Side-chain swaps in a nanobody against a Bacillales amidase domain

The surface this nanobody covers, on an amidase domain-containing protein from Bacillales, is made mostly of loops, with a little helix and strand. It mixes aromatic rings and prolines with a few charged side chains.

Target sequence: MTYDRQKAVSYANMWWNKPNPQYIYFGNEDCTNYVSQCLYAGGAPMKYWKDRNTGWWYRFSSPPSYSFSWAVAHSLKVFLEKSISGVKGVPVEHPQQLEAGDVICYDFDGDGRWQHNALVVGFNARGEPLINTHSYNRTHAHWALRDSPAHTAKTKYAFFHIVI

Starting nanobody: QVQLVETGGGLVQPGGSLKLSCAASGSISSFSQTGWYRQAPGKQRELVATMDTVGKTYSEDSVKGRFTISRDNAKNTVYLQMNSLKPEDTAVYYCNALRLIFGAFEYWGQGTQVTVSS

Structure prediction before any mutation:
């Protein structure tokens, strides 16, 4: 099974400015939940576990439940980096190596705490990735997020090529 | 550091009602999710009801129609209105809150006992 990048991007473009009512919504802290939904729409298989610190999953029960890797920016970054089965993040050094449907993680303070995630949805005329994300809701924004109020001179990025 | 304190538990007869309160030491509008868990003797703690940031609520099937989660942001308080109580609702009820921006921060109250018995 291969990651369907077109489905992930189509999902990202449908839901960038509004929550999908099939999922819980975290308001100003929804970026990871949104990116996880995009990955799932692209065919990333859930990895269910009893413990919220393990796997990558969302259960559509009432109330819904989910792993921290589904909903927390740092946890998703660590999960993608360490995953050896199902959805995986292959680190690349430069944003130009990314493809549509890939993930960027952000450490705005440069302190090892990953605070934000975004999905690559396209590229500008210079070949630089454009991203969608929640909180702020953004579509086709420049990958570096230099206009974000969270951005600092210490900002670090993790670029992940997504494979299943 | 956020503290959560539950009140409103007690002994009640079957069919009765209780309203639990969860007072937070900080603004509850800053949480990504708030909710109530319960733990009956000898059982695992279970999620009973949650509320997302826009006020949408979710309830476990066994309490749907009987329990209602709500909040008052001005008082930094989350509530659980429990109606038509049954003996199987007997448990310690815990308030829970999540902040998801800097890692997974879960905050738990110490719990309040609800006992439904004749």
């Amino acid at each position: 099974m291969t990651y369907d990048r077109q489905k992930a991007v189509s999902y990202a473009n449908m839901w960038w400015n509004k929550p999908n009512p099939q999922y819980i919504y975290f308001g100003n802290e929804d970026c990871t939940n949104y990116v996880s939904q995009c990955l799932y729409a692209g065919g990333a298989p859930m990895k269910y576990w009893k413990d919220r610190n393990t796997g990558w999953w969302y259960r559509f029960s009432s109330p819904p439940s989910y792993s921290f890797s589904w909903a927390v920016a740092h946890s998703l970054k660590v999960f993608l980096e360490k995953s050896i089965s199902g959805v995986k993040g292959v680190p690349v050094e430069h944003p130009q190596q990314l493809e549509a449907g890939d993930v960027i993680c952000y450490d705005f303070d440069g302190d090892g705490r990953w605070q934000h995630n975004a999905l690559v949805v396209g590229f500008n005329a210079r070949g630089e990735p454009l991203i969608n994300t929640h909180s702020y809701n953004r579509t086709h924004a420049h990958w570096a997020l230099r206009d974000s109020p969270a951005h600092t001179a210490k900002t670090k990025y993790a670029f992940f090529h997504i494979v299943i | 550091q956020v503290q959560l304190v539950e009140t409103g538990g007690g002994l009640v007869q079957p069919g009765g009602s209780l309203k639990l309160s969860c007072a937070a030491s900080g603004s509850i509008s800053s949480f990504s999710q708030t909710g109530w868990y319960r733990q009956a003797p000898g059982k695992q703690r279970e999620l009973v009801a949650t509320m997302d940031t826009v006020g949408k609520t979710y309830s476990e099937d066994s309490v749907k129609g009987r329990f209602t989660i709500s909040r008052d942001n001005a008082k930094n308080t989350v509530y659980l209105q429990m109606n038509s109580l049954k003996p199987e609702d007997t448990a310690v009820y815990y308030c829970n809150a999540l902040r998801l921006i800097f890692g997974a921060f879960e905050y738990w109250g110490q719990g309040t006992q609800v006992t439904v018995s004749s």

Every structure here is computed, and every effect on binding is a prediction rather than a measurement. Numbering runs sequentially along each chain, not by an antibody scheme. All swaps are in the nanobody, and each variant is built on and compared with the template, meaning the best design so far.

The first variant pairs I101->N and F102->N in CDR3, where I101 rests against target E29 and F102 against target Q115. Predicted affinity is about the same. N101 still lies on E29, while N102 only grazes target R113. Elsewhere, binder L100 loses its backbone hydrogen bond to E29 but reaches target F68, and binder Y37 hydrogen-bonds to target R52. These gains may offset the losses, or the two greasy side chains may contribute little.

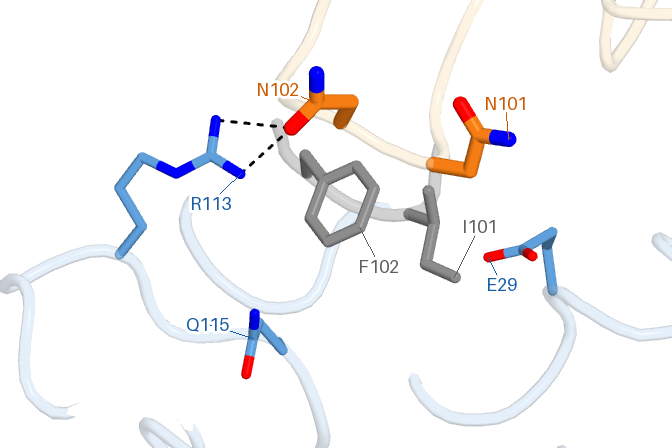
I101->N and F102->N near target E29, R113 and Q115, with old side chains gray, new ones orange and target residues blue. Each close-up shows one of several predicted models, with close polar atoms joined by dashes; the text follows the consensus of the predictions, so the two can differ.

K56->Q changes a CDR2 lysine that hydrogen-bonds to the backbone of target P21. The swap is predicted to weaken binding. Q56 finds no lasting contact, probably because the shorter, neutral glutamine cannot replace lysine's reach and charge at a backbone carbonyl.

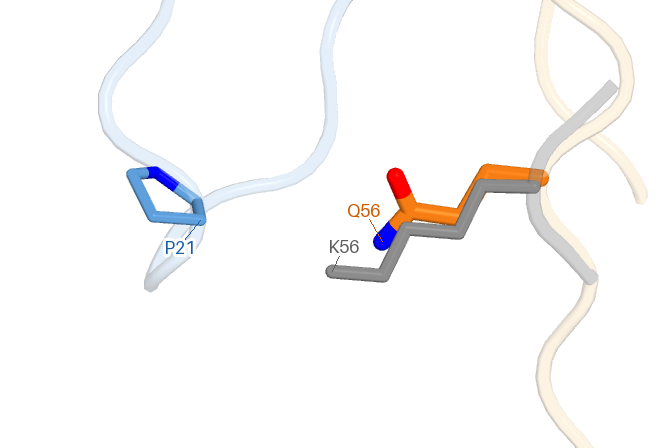
K56->Q beside target P21.

Next come T50->L in CDR2 and L98->F in CDR3. T50 only brushes target P63, and L98 has faint contact with target R52, Y66 and F68. Predicted affinity falls. L50 now packs on P63, F98 on Y66 and binder L100 on target A71, but binder S32 and Q33 come off target F26 and I24, and L100 loses its backbone bond to E29. The added bulk may shift the nanobody out of its fit, though neither swap can be blamed alone.

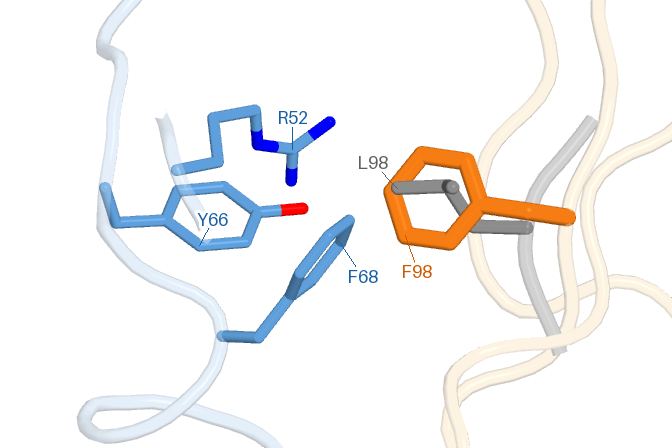
L98->F among target R52, Y66 and F68.

R99->L and I101->S alter two CDR3 residues near target E29, which R99 hardly reaches and I101 leans on. The predicted affinity holds roughly level. Neither new side chain keeps a steady contact. Binder Y37, T53 and L100 gain interactions, while S32, Q33 and K56 lose some. The isoleucine again looks dispensable, and the unchanged result despite losing K56's bond suggests that other contacts can compensate.

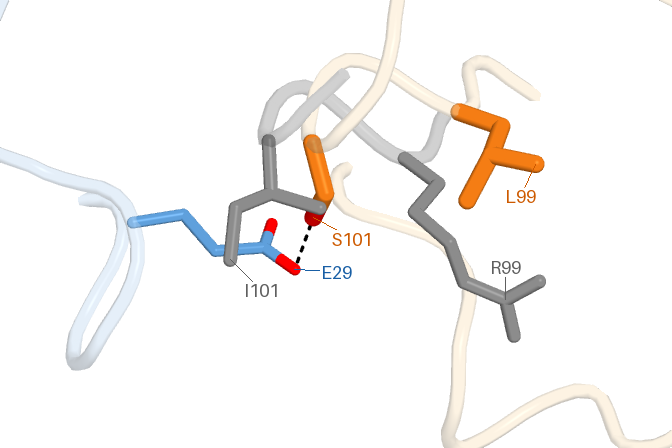
R99->L and I101->S near target E29.

In CDR1, S32->Y replaces a serine that sits against target F26 and hydrogen-bonds to target E29. Predicted affinity falls sharply. The variant has no reliably placed complex, so its contacts cannot be read. A plausible explanation is that a tyrosine ring is too big for the space serine occupies.

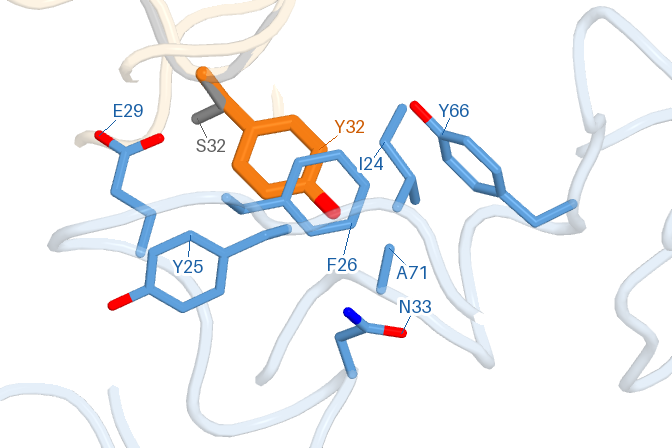
S32->Y laid onto the template's pose, with target residues including F26, E29 and Y66.

S32->R puts a long, positive side chain at that same spot by target F26 and E29. This is predicted to weaken binding greatly, and the pose is again uncertain. Arginine could in principle pair with the glutamate, but taken with the tyrosine result, size seems to matter more here than complementary charge.

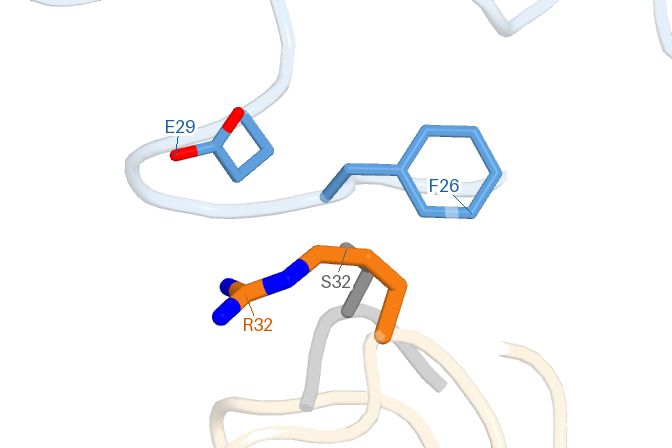
S32->R with target F26 and E29.

One residue along, Q33->R changes a glutamine that packs on target I24 and hydrogen-bonds to target Y66. The result is a large fall in predicted affinity, with no trustworthy binding arrangement. Glutamine's neutral amide can both donate and accept hydrogen bonds, whereas arginine is longer, charged and only a donor, which may suit this partly hydrophobic spot poorly.

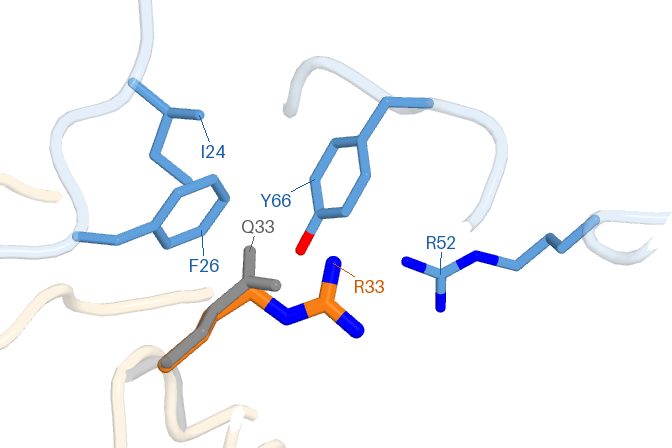
Q33->R laid onto the template's pose, with target I24, F26, R52 and Y66.

L100->R alters a CDR3 leucine whose side chain lies on target F26 and V72 and whose backbone bonds to target E29. Binding is predicted to be far weaker, and the nanobody can no longer be placed with confidence. The likely cost is trading a good hydrophobic fit for a charge that would have to shed water against nonpolar groups.

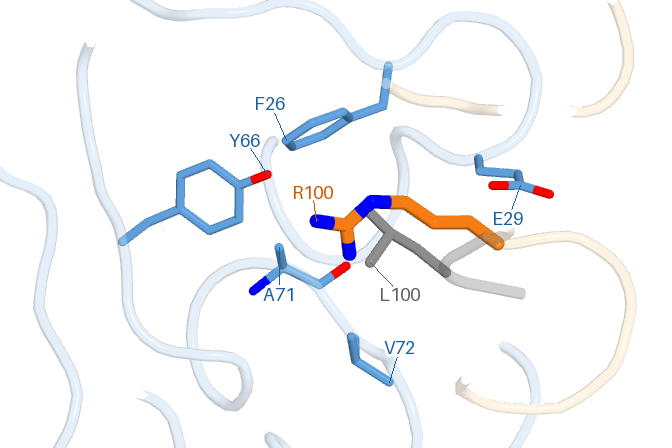
L100->R laid onto the template's pose, with target F26, E29, Y66, A71 and V72.

With S59->I, the residue changed is a CDR2 serine whose backbone hydrogen-bonds to target S62. Predicted affinity hardly moves. I59 makes the same bond, as one would expect of an interaction that does not use the side chain.

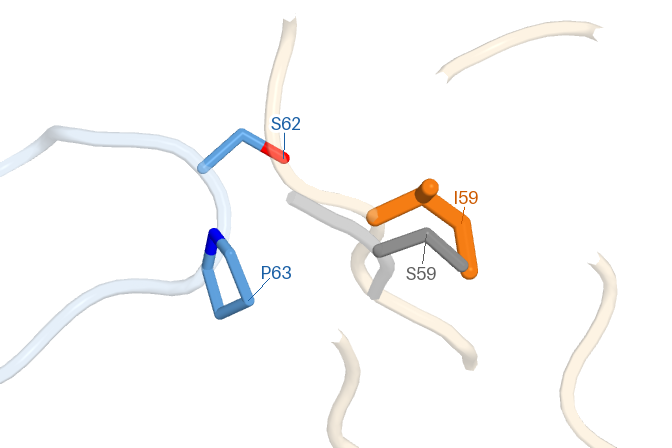
S59->I beside target S62 and P63.

A104->P changes a CDR3 alanine that touches target F68. Predicted affinity rises, and this variant becomes the template. P104 packs on both F68 and target V72, and the backbone of binder I101 gains a hydrogen bond to E29, although binder S32 slips off F26. Proline adds nonpolar surface and restricts the backbone, so it may hold CDR3 in a shape that suits the site.

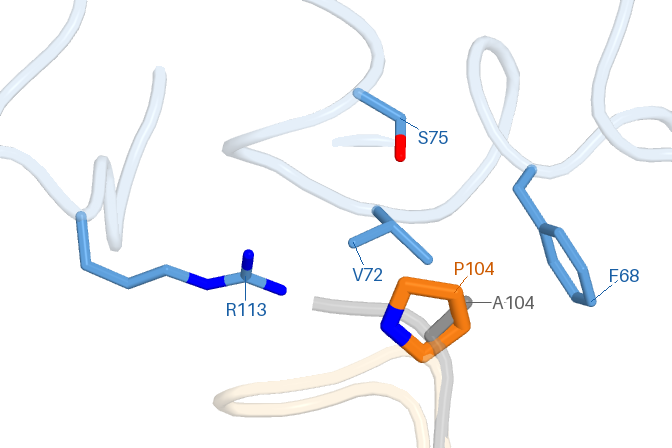
A104->P with target F68, V72, S75 and R113.

On the P104 template, S32->R is combined with Y58->R in CDR2. Here S32 hydrogen-bonds to target E29, and Y58 lies on target P63 and P64. The pair is predicted to weaken binding severely, leaving no dependable pose. Since S32->R had that effect by itself earlier, this says little about arginine at 58.

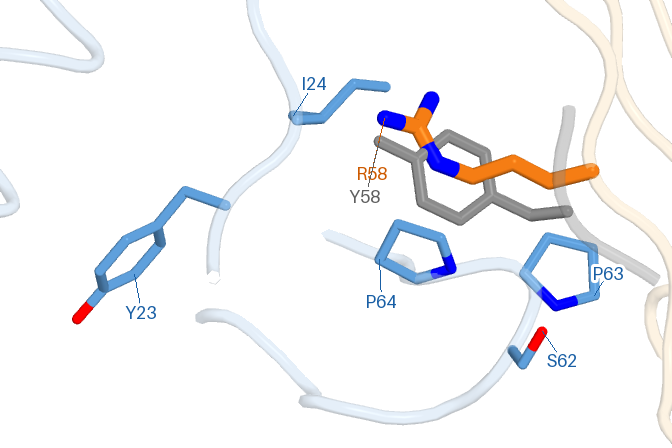
Y58->R near target Y23, I24, S62, P63 and P64.

F102->H exchanges the CDR3 ring resting on target Q115 for a smaller, more polar one. Predicted binding is essentially unchanged. H102 packs on Q115 too, and together with the earlier asparagine this suggests that the position does not need a strongly hydrophobic residue.

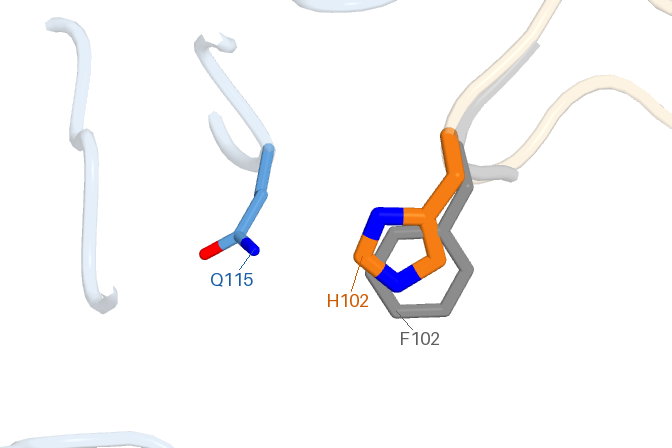
F102->H against target Q115.

P104->V replaces the proline that contacts target F68 and V72. Predicted affinity drops steeply. Valine touches both of those residues, and binder S32 even regains F26, but the backbone bond from binder I101 to E29 disappears. With alanine also behind proline, hydrophobic contact alone seems insufficient. Proline's control of loop shape is the likelier advantage, and a branched valine may fit that shape badly.

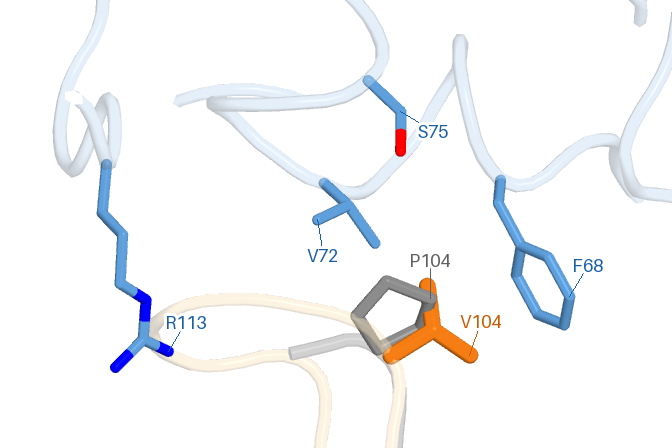
P104->V with target F68, V72, S75 and R113.

E106->D shortens a CDR3 glutamate that forms a salt bridge with target R52 in the starting design but only skims R52 and F68 in the current template. No real change in affinity is predicted. D106 has no persistent contact, so there was probably little to lose. Meanwhile binder D52 engages target Y25, S32 returns to F26, and Q33 stops packing on Y66.

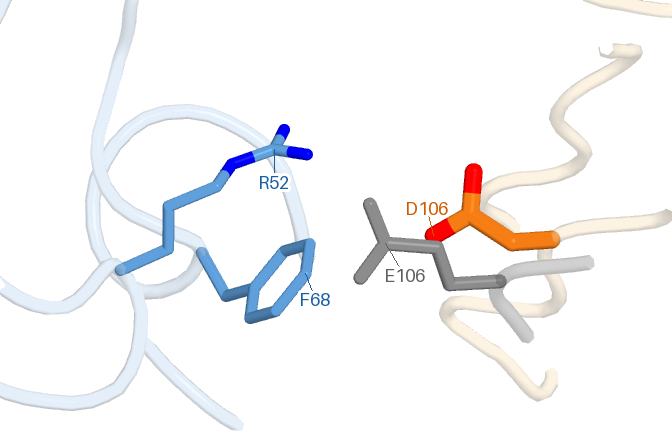
E106->D near target R52 and F68.

Y58->L takes the aromatic ring from the binder residue covering target P63 and P64. The variant comes out about even with the template in predicted affinity. L58 keeps only P63. Binder L98 and L100 gain packing around target F68, while S32 loses its bond to E29 and Q33 its packing on I24 and Y66. The interface seems to trade CDR1 contacts for CDR3 contacts, so the ring is not essential.

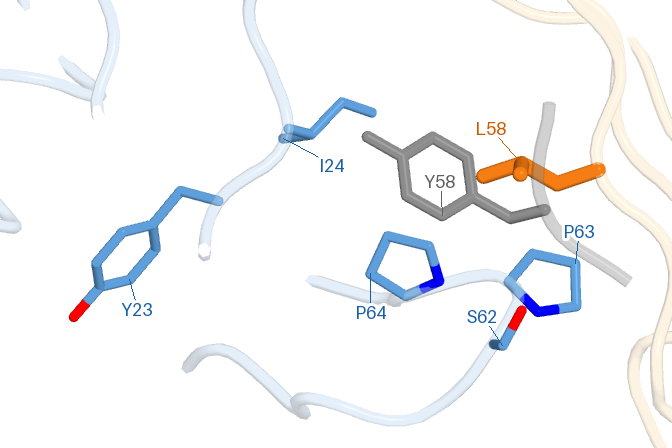
Y58->L near target Y23, I24, S62, P63 and P64.

V54->I adds a carbon to the CDR2 side chain lying on target Y25. The swap is predicted to strengthen binding, and it joins P104 in the template. I54 stays on Y25, binder S32 regains F26, and binder L100 now packs on E29, while Q33 loses its packing on Y66. A slightly larger aliphatic group probably covers the tyrosine better.

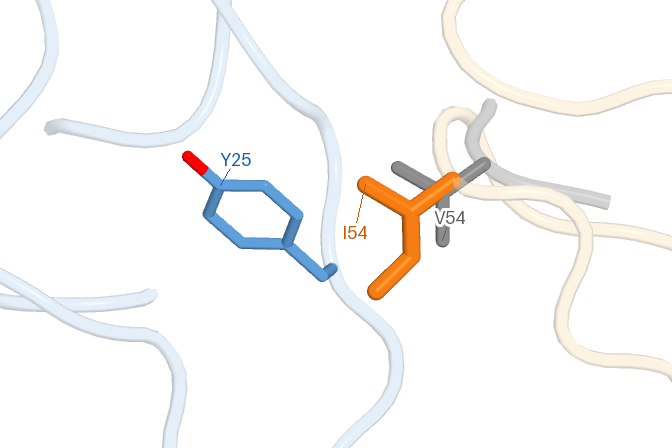
V54->I against target Y25.

I54->L and I101->T are then made together. I54 rests on target Y25, and I101 both packs on target E29 and bonds to it through its backbone. Predicted affinity rises, and both swaps are kept. L54 remains on Y25, while T101 preserves both interactions with E29 and adds a side-chain hydrogen bond. Threonine keeps isoleucine's branching and offers the carboxylate a hydroxyl, which may matter because the earlier variants with polar N101 or S101 made no such bond. Still, the gain cannot be assigned to either swap alone.

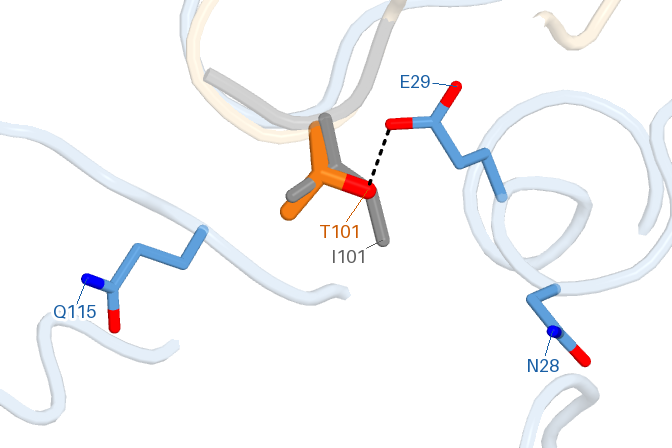
I101->T with target N28, E29 and Q115.

That variant is the best design overall. It differs from the start by V54->L, I101->T and A104->P, has a confidently modelled interface, and is predicted to bind far more strongly.

Final nanobody: QVQLVETGGGLVQPGGSLKLSCAASGSISSFSQTGWYRQAPGKQRELVATMDTLGKTYSEDSVKGRFTISRDNAKNTVYLQMNSLKPEDTAVYYCNALRLTFGPFEYWGQGTQVTVSS

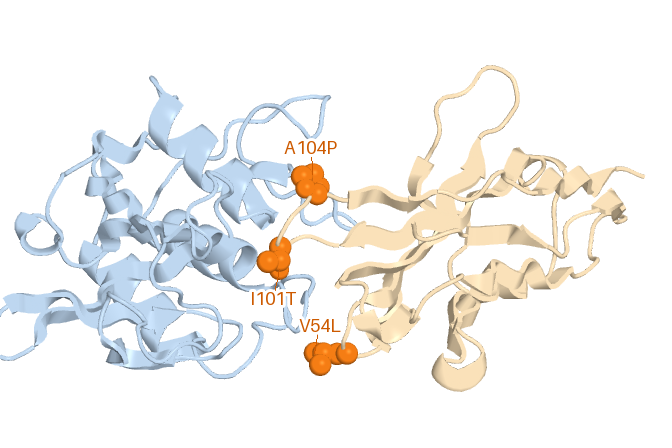
The whole final complex, with the target pale blue, the nanobody pale orange and the side chains that differ from the start as orange spheres.

The predictions favor a binder that fits closely along the target loop from I24 to E29 and reaches the hydrophobic patch around F68 and V72. In CDR1, that means a small serine at 32, between target F26 and E29, and a neutral glutamine at 33, against I24 and Y66. In CDR2, they favor isoleucine or leucine at 54 on target Y25, and lysine over glutamine at 56 for the backbone of P21. In CDR3, they favor leucine at 100 on target F26 and V72, and proline at 104 on F68 and V72. Threonine at 101 suits target E29, though its benefit appears only alongside L54.

There is more freedom at binder positions 59, 102 and 106, and 58 accepts leucine as well as tyrosine. What the predictions advise against is a large side chain at 32, arginine at 33 or 100, valine at 104, and enlarging 50 and 98 together.